# Editing an antibody Fv against Stage V sporulation protein G

Target, Stage V sporulation protein G from Fibrobacter: MNYMTMKKAELVAKINELESSINNGNKAAAFDCLSVTNVQVFPFKEGPSIGHMKGLAVVVLNDQMMIRGLRIMDGENGLYVGYPNDPFYKGEDFRCICNPITRLLREHIETCVLEKYQAAIAA

Starting Fv (numbered sequentially along each chain, with H: for heavy, L: for light and no prefix for target residues): VH: QVQLVQSGAEVKKPGASVKVSCKASGYTSTKYLVEWVRQAPRQGLEWMGEIFSVPDFIRLNQKFKDRVTMTRDTSTSTVYMELSSLRSEDTAVYYCARGDVMEIDLYWGQGTLVTVSS VL: DIVMTQTPLSLSVTPGQPASISCRSSQSLRGSIGKNYLYWYLHKPGQPPQLLIYEASKRASGVPDRFSGSGSGTDFTLKISRVEAEDVGVYYCMQVGSEPKTFGGGTKVEIK

Backbone model:
């Protein structure tokens, strides 16, 4: 769409249309749009204690939900984020107590955490 | 100097539980890791799991996941490993090792012999 | 689980002579930042395990310089340039690049 050729009245109508669409979806969309609003990282120093775990992280989603116990891990294909284990799960497979279930959210959290981590270790 | 003192040797019957303690002295760090490793007679070393000082941060070898509980008591600088439903193959020397996540050195306990016999 | 294979199972060495122990992993232990997540331990009977080498090649505090580690990826070597009487025991490699952490089967080093 080329907004540069629209008349003022056409632009106002388009703005009202977009605002109405946002307003009609507000209740459902508030729970579909998770974003990281704060990150804290705790890098480990180099040493023999830890292995491939490089630090810990905490994220806050939408200024409303905090996830602690995120792990910053070094894998063959790059750094990645591990999620906290469920200590009460007794099944034979692994289960996290909290983790993203969509690729987009997982990638978003990972990007935010790893950017903060890289900045912290560069200082 | 940091020292780790483990609880004394234990003799248990199959099906019982054992709780081994690992107490640190001379160590004041609040950010630490304790690992547990065991060695059965005529066997190699086996990693059992680890506990960080942060709650909910425990990693266990899947082999022991349903039988091992790790807990800590910060007021006494003591970490515990409890192994339940004991079998004769759990006869081993159990070692704890503790390190500060910000330091190079890792300190070991003296080992605790657990014998499981009928 | 990552399988760690050590060779040889045992080694008899004349005092003052070199020794070499091999460790191979079923998966790469190399991280993206160039580190190899492999440790070497010496375990003497009646004593706790002693860390010798971390990150494949770095000596732990207080370890004599006659011990050296090398290798990357899946193939690692511990060398003792001149074996001494106090070096007797069982040597283990351990991977710390994946959960669960796993040990090799051990290499017993004895003096001839």
């Amino acid at each position: 769409m080329n907004y540069m050729t629209m008349k003022k009245a056409e632009l106002v109508a388009k703005i009202n249309e977009l605002e109405s669409s946002i307003n009609n979806g507000n209740k459902a969309a508030a729970f579909d749009c998770l974003s990281v609003t704060n990150v804290q990282v705790f890098p480990f120093k180099e040493g023999p204690s830890i292995g491939h775990m490089k630090g810990l992280a905490v994220v806050v989603l939408n200024d409303q939900m905090m996830i602690r116990g995120l792990r910053i891990m070094d894998g063959e294909n790059g750094l990645y984020v591990g999620y906290p284990n469920d200590p009460f799960y007794k099944g034979e497979d692994f289960r996290c107590i909290c983790n993203p279930i969509t690729r987009l959210l997982r990638e978003h959290i990972e990007t935010c955490v790893l950017e903060k981590y890289q900045a912290a270790i560069a200082a | 100097q940091v020292q780790l003192v483990q609880s004394g040797a234990e003799v248990k019957k199959p099906g019982a539980s054992v709780k081994v303690s690992c107490k640190a002295s001379g160590y004041t760090s609040t950010k630490y890791l304790v690992e547990w490793v065991r060695q059965a007679p005529r066997q190699g070393l086996e990693w059992m799991g680890e506990i960080f000082s942060v709650p909910d941060f425990i990693r266990l070898n899947q082999k022991f996941k349903d039988r091992v509980t790790m807990t800590r008591d910060t007021s006494t600088s003591t970490v515990y490993m409890e192994l339940s439903s004991l079998r004769s193959e759990d006869t081993a020397v159990y070692y704890c090792a503790r390190g500060d996540v910000m330091e190079i050195d890792l300190y070991w306990g003296q080992g605790t012999l657990v014998t499981v016999s009928s | 689980d990552i399988v760690m294979t050590q060779t040889p199972l045992s080694l008899s060495v004349t005092p003052g002579q070199p020794a070499s122990i091999s460790c191979r992993s079923s998966q790469s232990l190399r991280g993206s930042i160039g580190k190899n997540y492999l440790y070497w331990y010496l375990h003497k009977p009646g004593q706790p395990p002693q860390l010798l080498i971390y990150e494949a090649s770095k000596r732990a505090s207080g370890v004599p310089d006659r011990f050296s580690g090398s290798g990357s990826g899946t193939d690692f070597t511990l060398k003792i340039s001149r074996v001494e009487a106090e070096d007797v025991g069982v040597y283990y490699c351990m991977q710390v690049g994946s959960e669960p952490k796993t040990f090799g089967g051990g290499t017993k080093v004895e003096i001839k």

All structures and binding outcomes here are computed predictions, not measurements.

## L:Ser32Asp

Q: Does L:Ser32Asp leave the target bound more firmly than the starting design does?

A: No, less firmly, by prediction. In CDR-L1, L:Ser32 hydrogen-bonds to Asp74 and the Gly75 backbone and rests against Gly78. The candidate cannot be placed reliably on the target, but an aspartate here would plausibly repel Asp74.

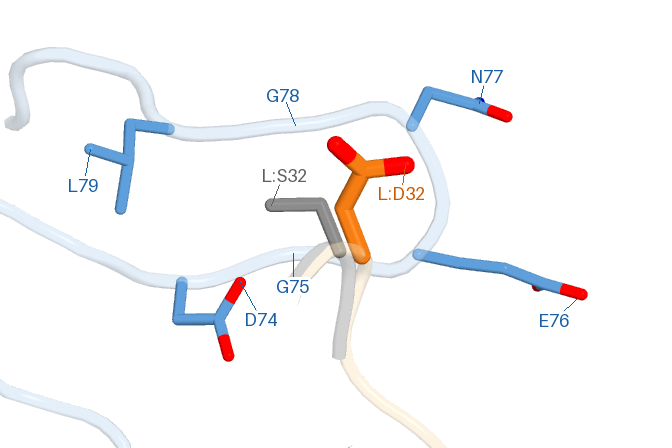
L:Ser32Asp beside target residues Asp74 to Leu79, with the old side chain gray, the new one orange and the target blue. Dashes in these pictures mark polar contacts in a single prediction; the text counts only contacts that most of the models share.

## H:Asp105Tyr

Q: Does H:Asp105Tyr help, hurt or make no difference?

A: It hurts predicted binding. H:Asp105, in CDR-H3, only grazes Ser49, and the tyrosine's placement is uncertain, so the contacts do not explain the loss.

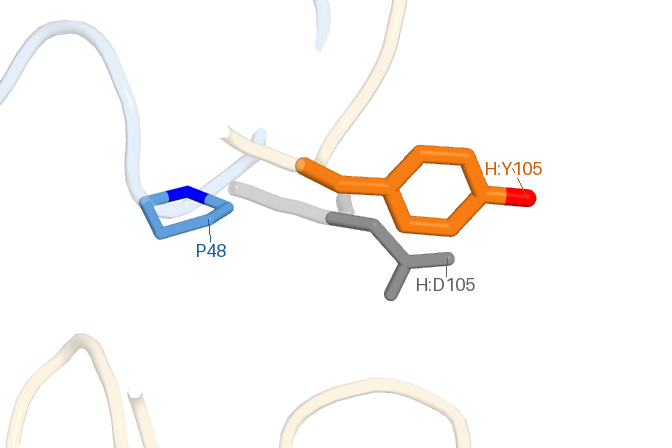
H:Asp105Tyr with the target's Pro48.

## H:Phe57Asp and L:Tyr37Leu

Q: If I introduce H:Phe57Asp and L:Tyr37Leu, does binding go down?

A: Yes, it is predicted to drop. H:Phe57 in CDR-H2 lies against Met53, Leu56 and Arg71. L:Tyr37 in CDR-L1 touches Gly51 and His52 and hydrogen-bonds to Lys54 and Asp74. No dependable structure emerges, and either edit could be responsible: aspartate suits a largely nonpolar patch poorly, and leucine lacks tyrosine's hydroxyl.

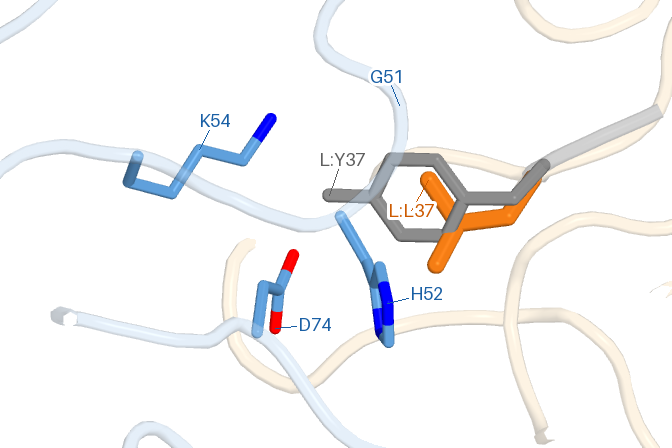
L:Tyr37Leu with the target's Gly51, His52, Lys54 and Asp74.

## H:Pro55Glu and L:Val96Gly

Q: How should a candidate with H:Pro55Glu and L:Val96Gly rank against the starting design?

A: Above it in predicted binding, and both edits are carried forward. H:Pro55 in CDR-H2 has no lasting contact, whereas glutamate reaches Phe42 and Val58 and forms a salt bridge with Arg68. In CDR-L3, L:Gly96 gives up valine's contact with Gly51 but keeps the backbone hydrogen bond to His52.

Elsewhere, L:Glu99 gains a salt bridge with Arg71, and L:Tyr39 loses its bond to the Pro48 backbone. The new charge pairs may explain the gain, though neither edit is tested alone.

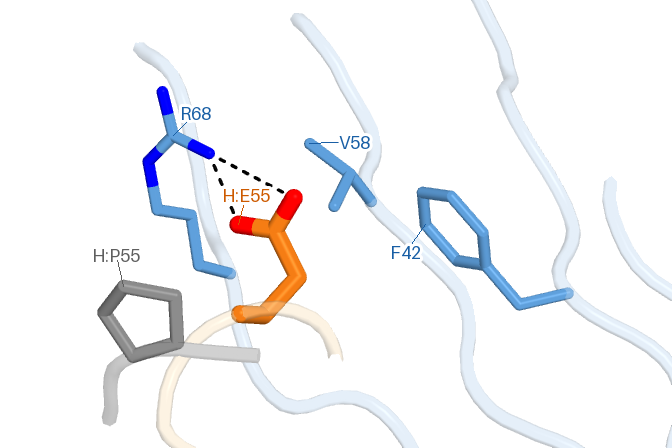
H:Pro55Glu with the target's Phe42, Val58 and Arg68, the old binder overlaid on the new pose.

## L:Gly97Ala

Q: Is L:Gly97Ala something I'd regret ordering?

A: Not really; predicted binding is about the same, and the edit is not kept. This CDR-L3 position hydrogen-bonds to His52 through its backbone, which alanine can do as well.

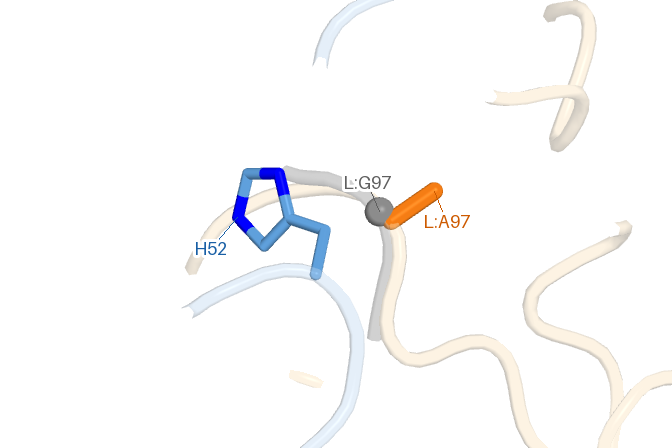
L:Gly97Ala with the target's His52.

## H:Val54Trp and L:Tyr37Thr

Q: Would H:Val54Trp with L:Tyr37Thr bind any differently from the best design so far?

A: Yes, far more weakly, as modelled. H:Val54 in CDR-H2 sits against Phe42 and Leu56, where tryptophan may be too bulky. Threonine is probably too short to replace L:Tyr37's bonds to Lys54 and Asp74. The new complex is too uncertain to confirm either idea.

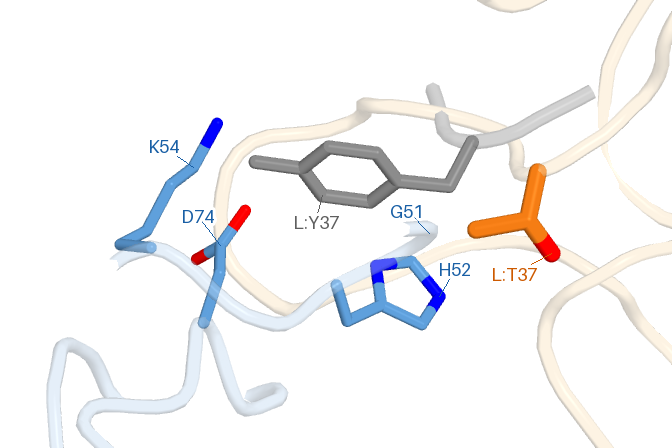
L:Tyr37Thr with the target's Gly51, His52, Lys54 and Asp74.

## L:Tyr37Thr

Q: Does L:Tyr37Thr alone leave the target held more firmly than the best design so far does?

A: No, much less firmly in the prediction. Again the binding geometry is unresolved, but losing the tyrosine's ring and reach appears sufficient for a large drop. The separate effect of H:Val54Trp remains unknown.

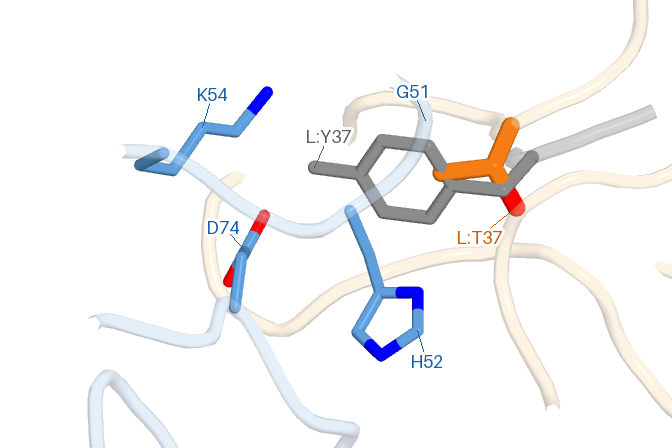
L:Tyr37Thr near the target's Gly51, His52, Lys54 and Asp74.

## H:Leu33Val

Q: How would you rate H:Leu33Val: helpful, harmful or neutral?

A: It helps predicted binding greatly and is kept. Going into this edit, the CDR-H1 leucine has no consistent target contact, while valine settles against Ser49. H:Val54 also gains contact with Phe44, although hydrogen bonds from H:Met102 to Lys45 and from L:Tyr39 to Gly51 disappear. The shorter side chain may let the target's loop seat better, but these contacts only partly explain so large a gain.

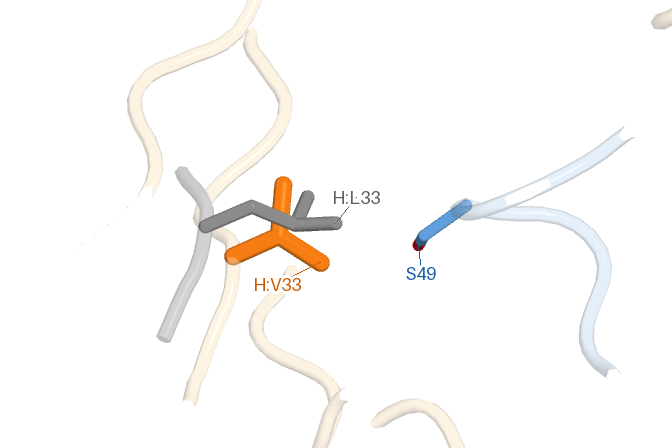
H:Leu33Val with the target's Ser49.

## H:Phe57Tyr and L:Gly31Ser

Q: So if I make H:Phe57Tyr and L:Gly31Ser, does binding fall?

A: Yes, computed binding falls sharply. H:Tyr57 keeps phenylalanine's contacts with Met53, Leu56 and Arg71, loses Gly69 and adds a hydrogen bond to Arg71. In CDR-L1, L:Gly31 only brushes Asp74, Gly75 and Glu76. Serine there bonds to Asp74, while neighbouring L:Ser32 trades its Asp74 bonds for ones to the target's backbone. H:Val54 also loses Phe44. These shifts may outweigh the added bonds, but the two edits' effects cannot be separated.

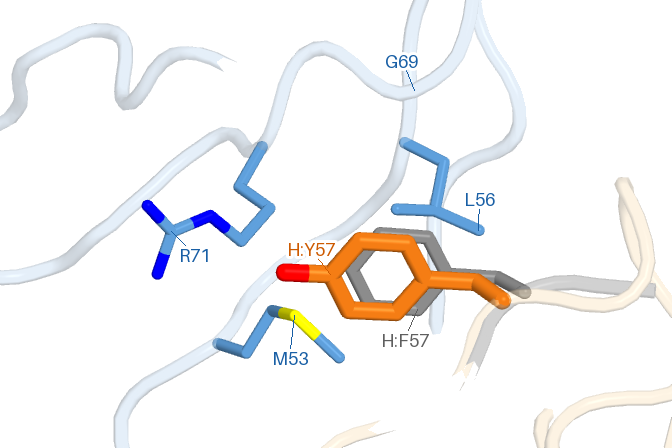
H:Phe57Tyr with the target's Met53, Leu56, Gly69 and Arg71.

## L:Glu99Ser

Q: Where does L:Glu99Ser rank against the best design so far?

A: Below it in expected binding. The CDR-L3 glutamate forms a salt bridge with Arg71, whereas the short, neutral serine merely skims His52. Losing that charge pair is the likely cost, and H:Val54 slips off Phe44 too.

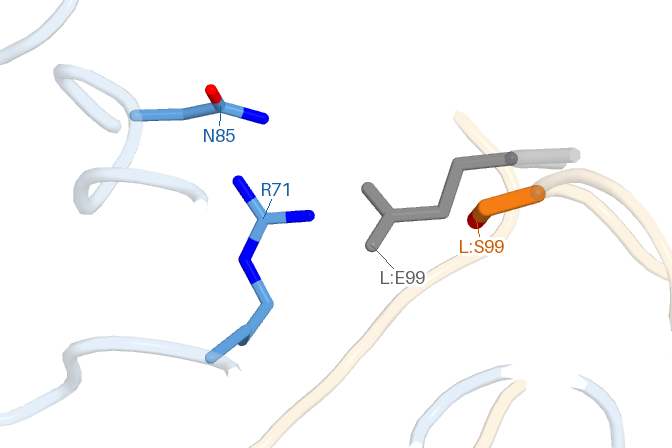
L:Glu99Ser with the target's Arg71 and Asn85.

## H:Glu35Thr

Q: Would I regret ordering H:Glu35Thr?

A: Not really; modelled binding is essentially unchanged, and glutamate stays. H:Glu35 in CDR-H1 leans on Ser49 and hydrogen-bonds to it, while threonine hardly reaches it. Perhaps that bond only just repays the cost of taking a carboxylate out of water.

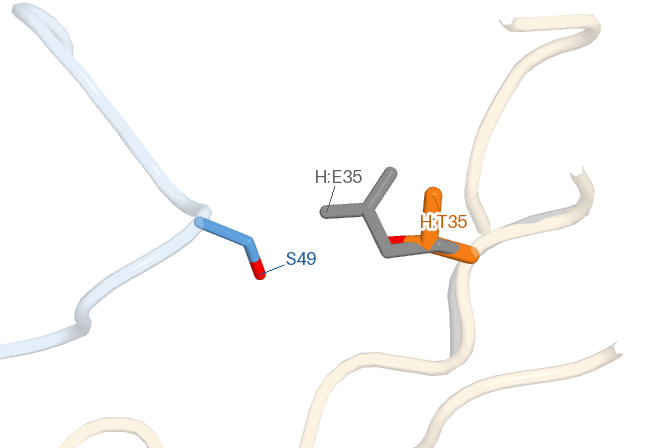
H:Glu35Thr with the target's Ser49.

## H:Arg59Tyr and L:Gly31Asn

Q: Would H:Arg59Tyr with L:Gly31Asn change how the best design so far binds?

A: Yes, it is predicted to bind more weakly. H:Arg59 in CDR-H2 touches Met53 and lies near the similarly charged Arg71. Tyrosine rests on Arg71 instead, which looks favourable. However, L:Asn31 hydrogen-bonds to Asp74 while L:Ser32 loses its bonds there, and H:Val54 loses Phe44. The echo of L:Gly31Ser casts suspicion on the light-chain edit without isolating it.

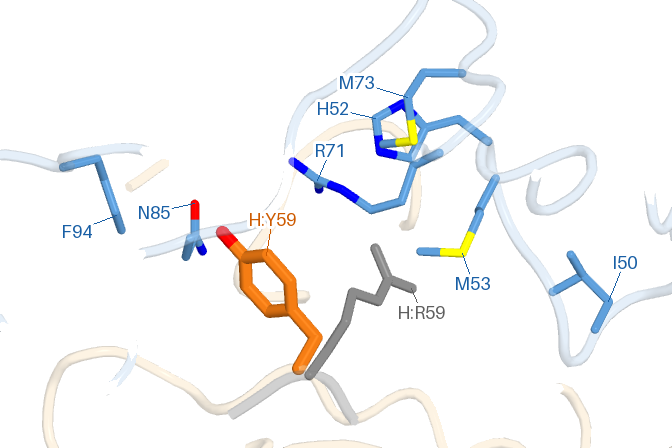
H:Arg59Tyr with target residues including His52, Met53 and Arg71.

## L:Tyr37Lys

Q: Does L:Tyr37Lys give a firmer hold on the target than the best design so far has?

A: No, the predicted hold is far weaker. Lysine could in principle pair with Asp74, but it would also lie near Lys54, and it has no ring to lay against Gly51 and His52. With no trustworthy structure for this candidate, that explanation remains an inference.

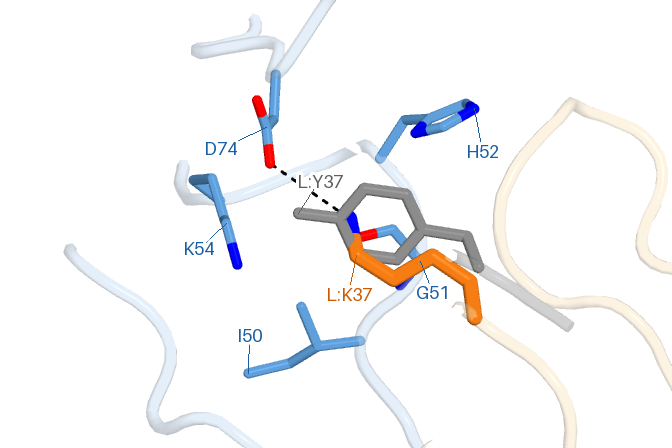
L:Tyr37Lys with the target's Ile50, Gly51, His52, Lys54 and Asp74.

## H:Val54Lys and L:Met94Leu

Q: Do H:Val54Lys and L:Met94Leu together help, hurt or do neither?

A: They hurt predicted binding badly. H:Val54 nestles against Phe42, Phe44 and Leu56, and lysine loses Phe44. Nearby, H:Glu55 loses Phe42, H:Phe57 loses Leu56 and H:Val101 loses Ile50. In CDR-L3, leucine gives up L:Met94's faint contact with Pro48. A charge disturbing the hydrophobic patch is a plausible cause, though either edit may contribute.

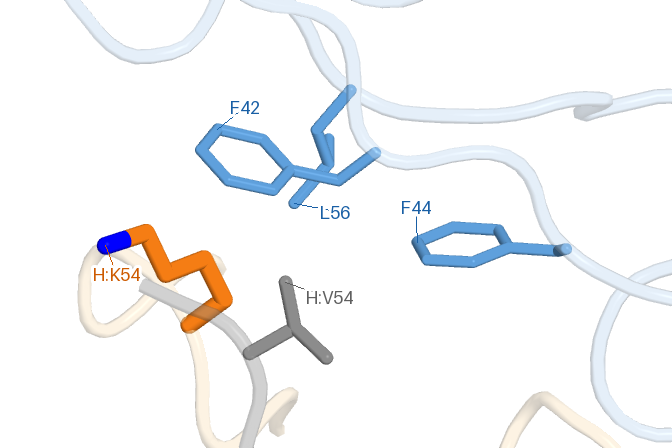
H:Val54Lys with the target's Phe42, Phe44 and Leu56.

## H:Asp100Ser

Q: If I introduce H:Asp100Ser, does binding go down?

A: No, it is predicted to go up, and the edit is carried forward. The CDR-H3 aspartate has no stable target contact, and serine only just reaches Ile50, so contacts explain little. Removing a charge near the interface may make it easier to shed water on binding.

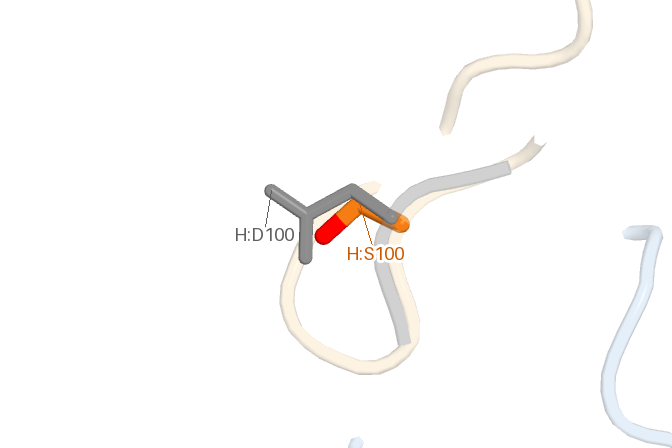
H:Asp100Ser, with no target residue close enough to draw.

## L:Gly31Thr

Q: How should L:Gly31Thr rank against the best design so far?

A: Below it in computed binding. Threonine presses against Asp74 and Gly75, which glycine scarcely touches, and hydrogen-bonds to Asp74. Once more L:Ser32 loses its bonds to Asp74, here bonding to the Gly78 backbone instead. Because this edit comes alone, it supports the idea that a side chain at L:31 displaces a better arrangement next door.

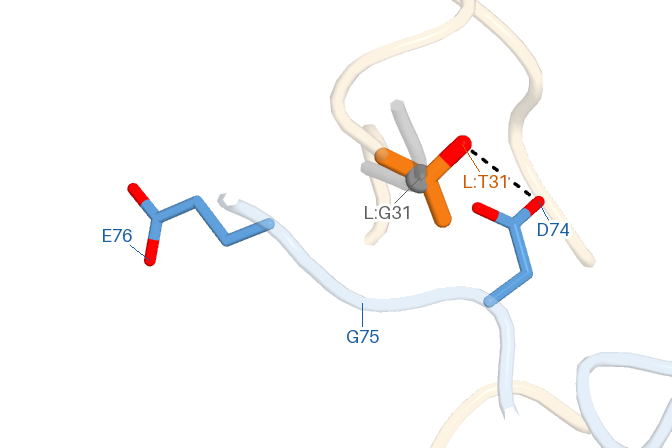
L:Gly31Thr with the target's Asp74, Gly75 and Glu76.

## L:Ala60Phe and L:Pro100Gln

Q: Are L:Ala60Phe and L:Pro100Gln a pair I'd regret ordering?

A: No, they improve predicted binding, and both are kept. In CDR-L2, phenylalanine lightly meets Pro48, where alanine has no regular contact. Neither proline nor glutamine at L:100 in CDR-L3 engages the target steadily.

Elsewhere, H:Gln62 meets Phe94, L:Glu99 meets Met73, and the L:Ser98 backbone bonds to His52. L:Glu55 is no longer close to the like-charged Glu46, though L:Tyr54 loses Pro48. The benefit seems indirect and cannot be assigned to either edit.

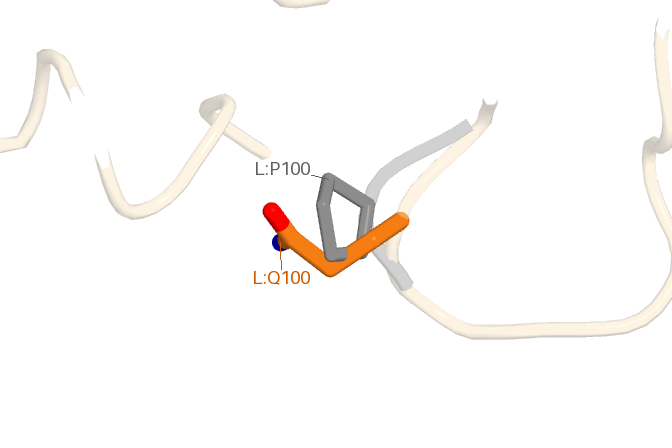
L:Pro100Gln, with no target residue near enough to show.

## The resulting design

The best design overall carries H:Leu33Val, H:Pro55Glu, H:Asp100Ser, L:Ala60Phe, L:Val96Gly and L:Pro100Gln. It ranks far above the start in predicted binding, and its interface is modelled with confidence.

Final sequence: VH: QVQLVQSGAEVKKPGASVKVSCKASGYTSTKYVVEWVRQAPRQGLEWMGEIFSVEDFIRLNQKFKDRVTMTRDTSTSTVYMELSSLRSEDTAVYYCARGSVMEIDLYWGQGTLVTVSS VL: DIVMTQTPLSLSVTPGQPASISCRSSQSLRGSIGKNYLYWYLHKPGQPPQLLIYEASKRFSGVPDRFSGSGSGTDFTLKISRVEAEDVGVYYCMQGGSEQKTFGGGTKVEIK

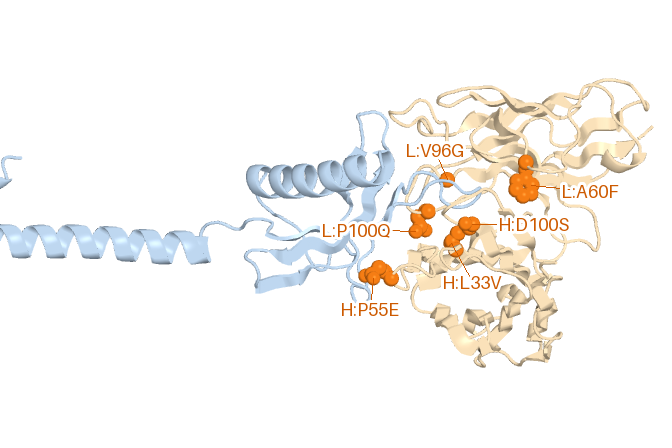
The whole final complex, with the target pale blue, the binder pale orange and side chains that differ from the start as orange spheres.

## What this target wants from a binder

On the light chain, the predictions favour tyrosine at L:37, spanning Gly51, His52, Lys54 and Asp74. They also favour serine at L:32 bonded to Asp74, with glycine beside it at L:31. CDR-L3 holds His52 through its backbone, tolerates alanine at L:97 and does better with glutamate than serine at L:99, opposite Arg71.

On the heavy chain, the favoured design covers Phe42, Phe44, Met53 and Leu56 with the nonpolar H:Phe52, H:Val54 and H:Phe57, and pairs H:Glu55 with Arg68. The CDR-H3 backbone bonds to Lys45 and Glu46. Compact valine at H:33 gives the largest predicted gain, and neutral serine is preferred to aspartate at H:100.

The predictions argue against replacing L:Tyr37, putting aspartate at L:32 or tyrosine at H:105, and adding polar side chains at L:31 that compete for Asp74. Charges at H:54 or H:57 also look unfavourable, although that evidence comes only from paired edits.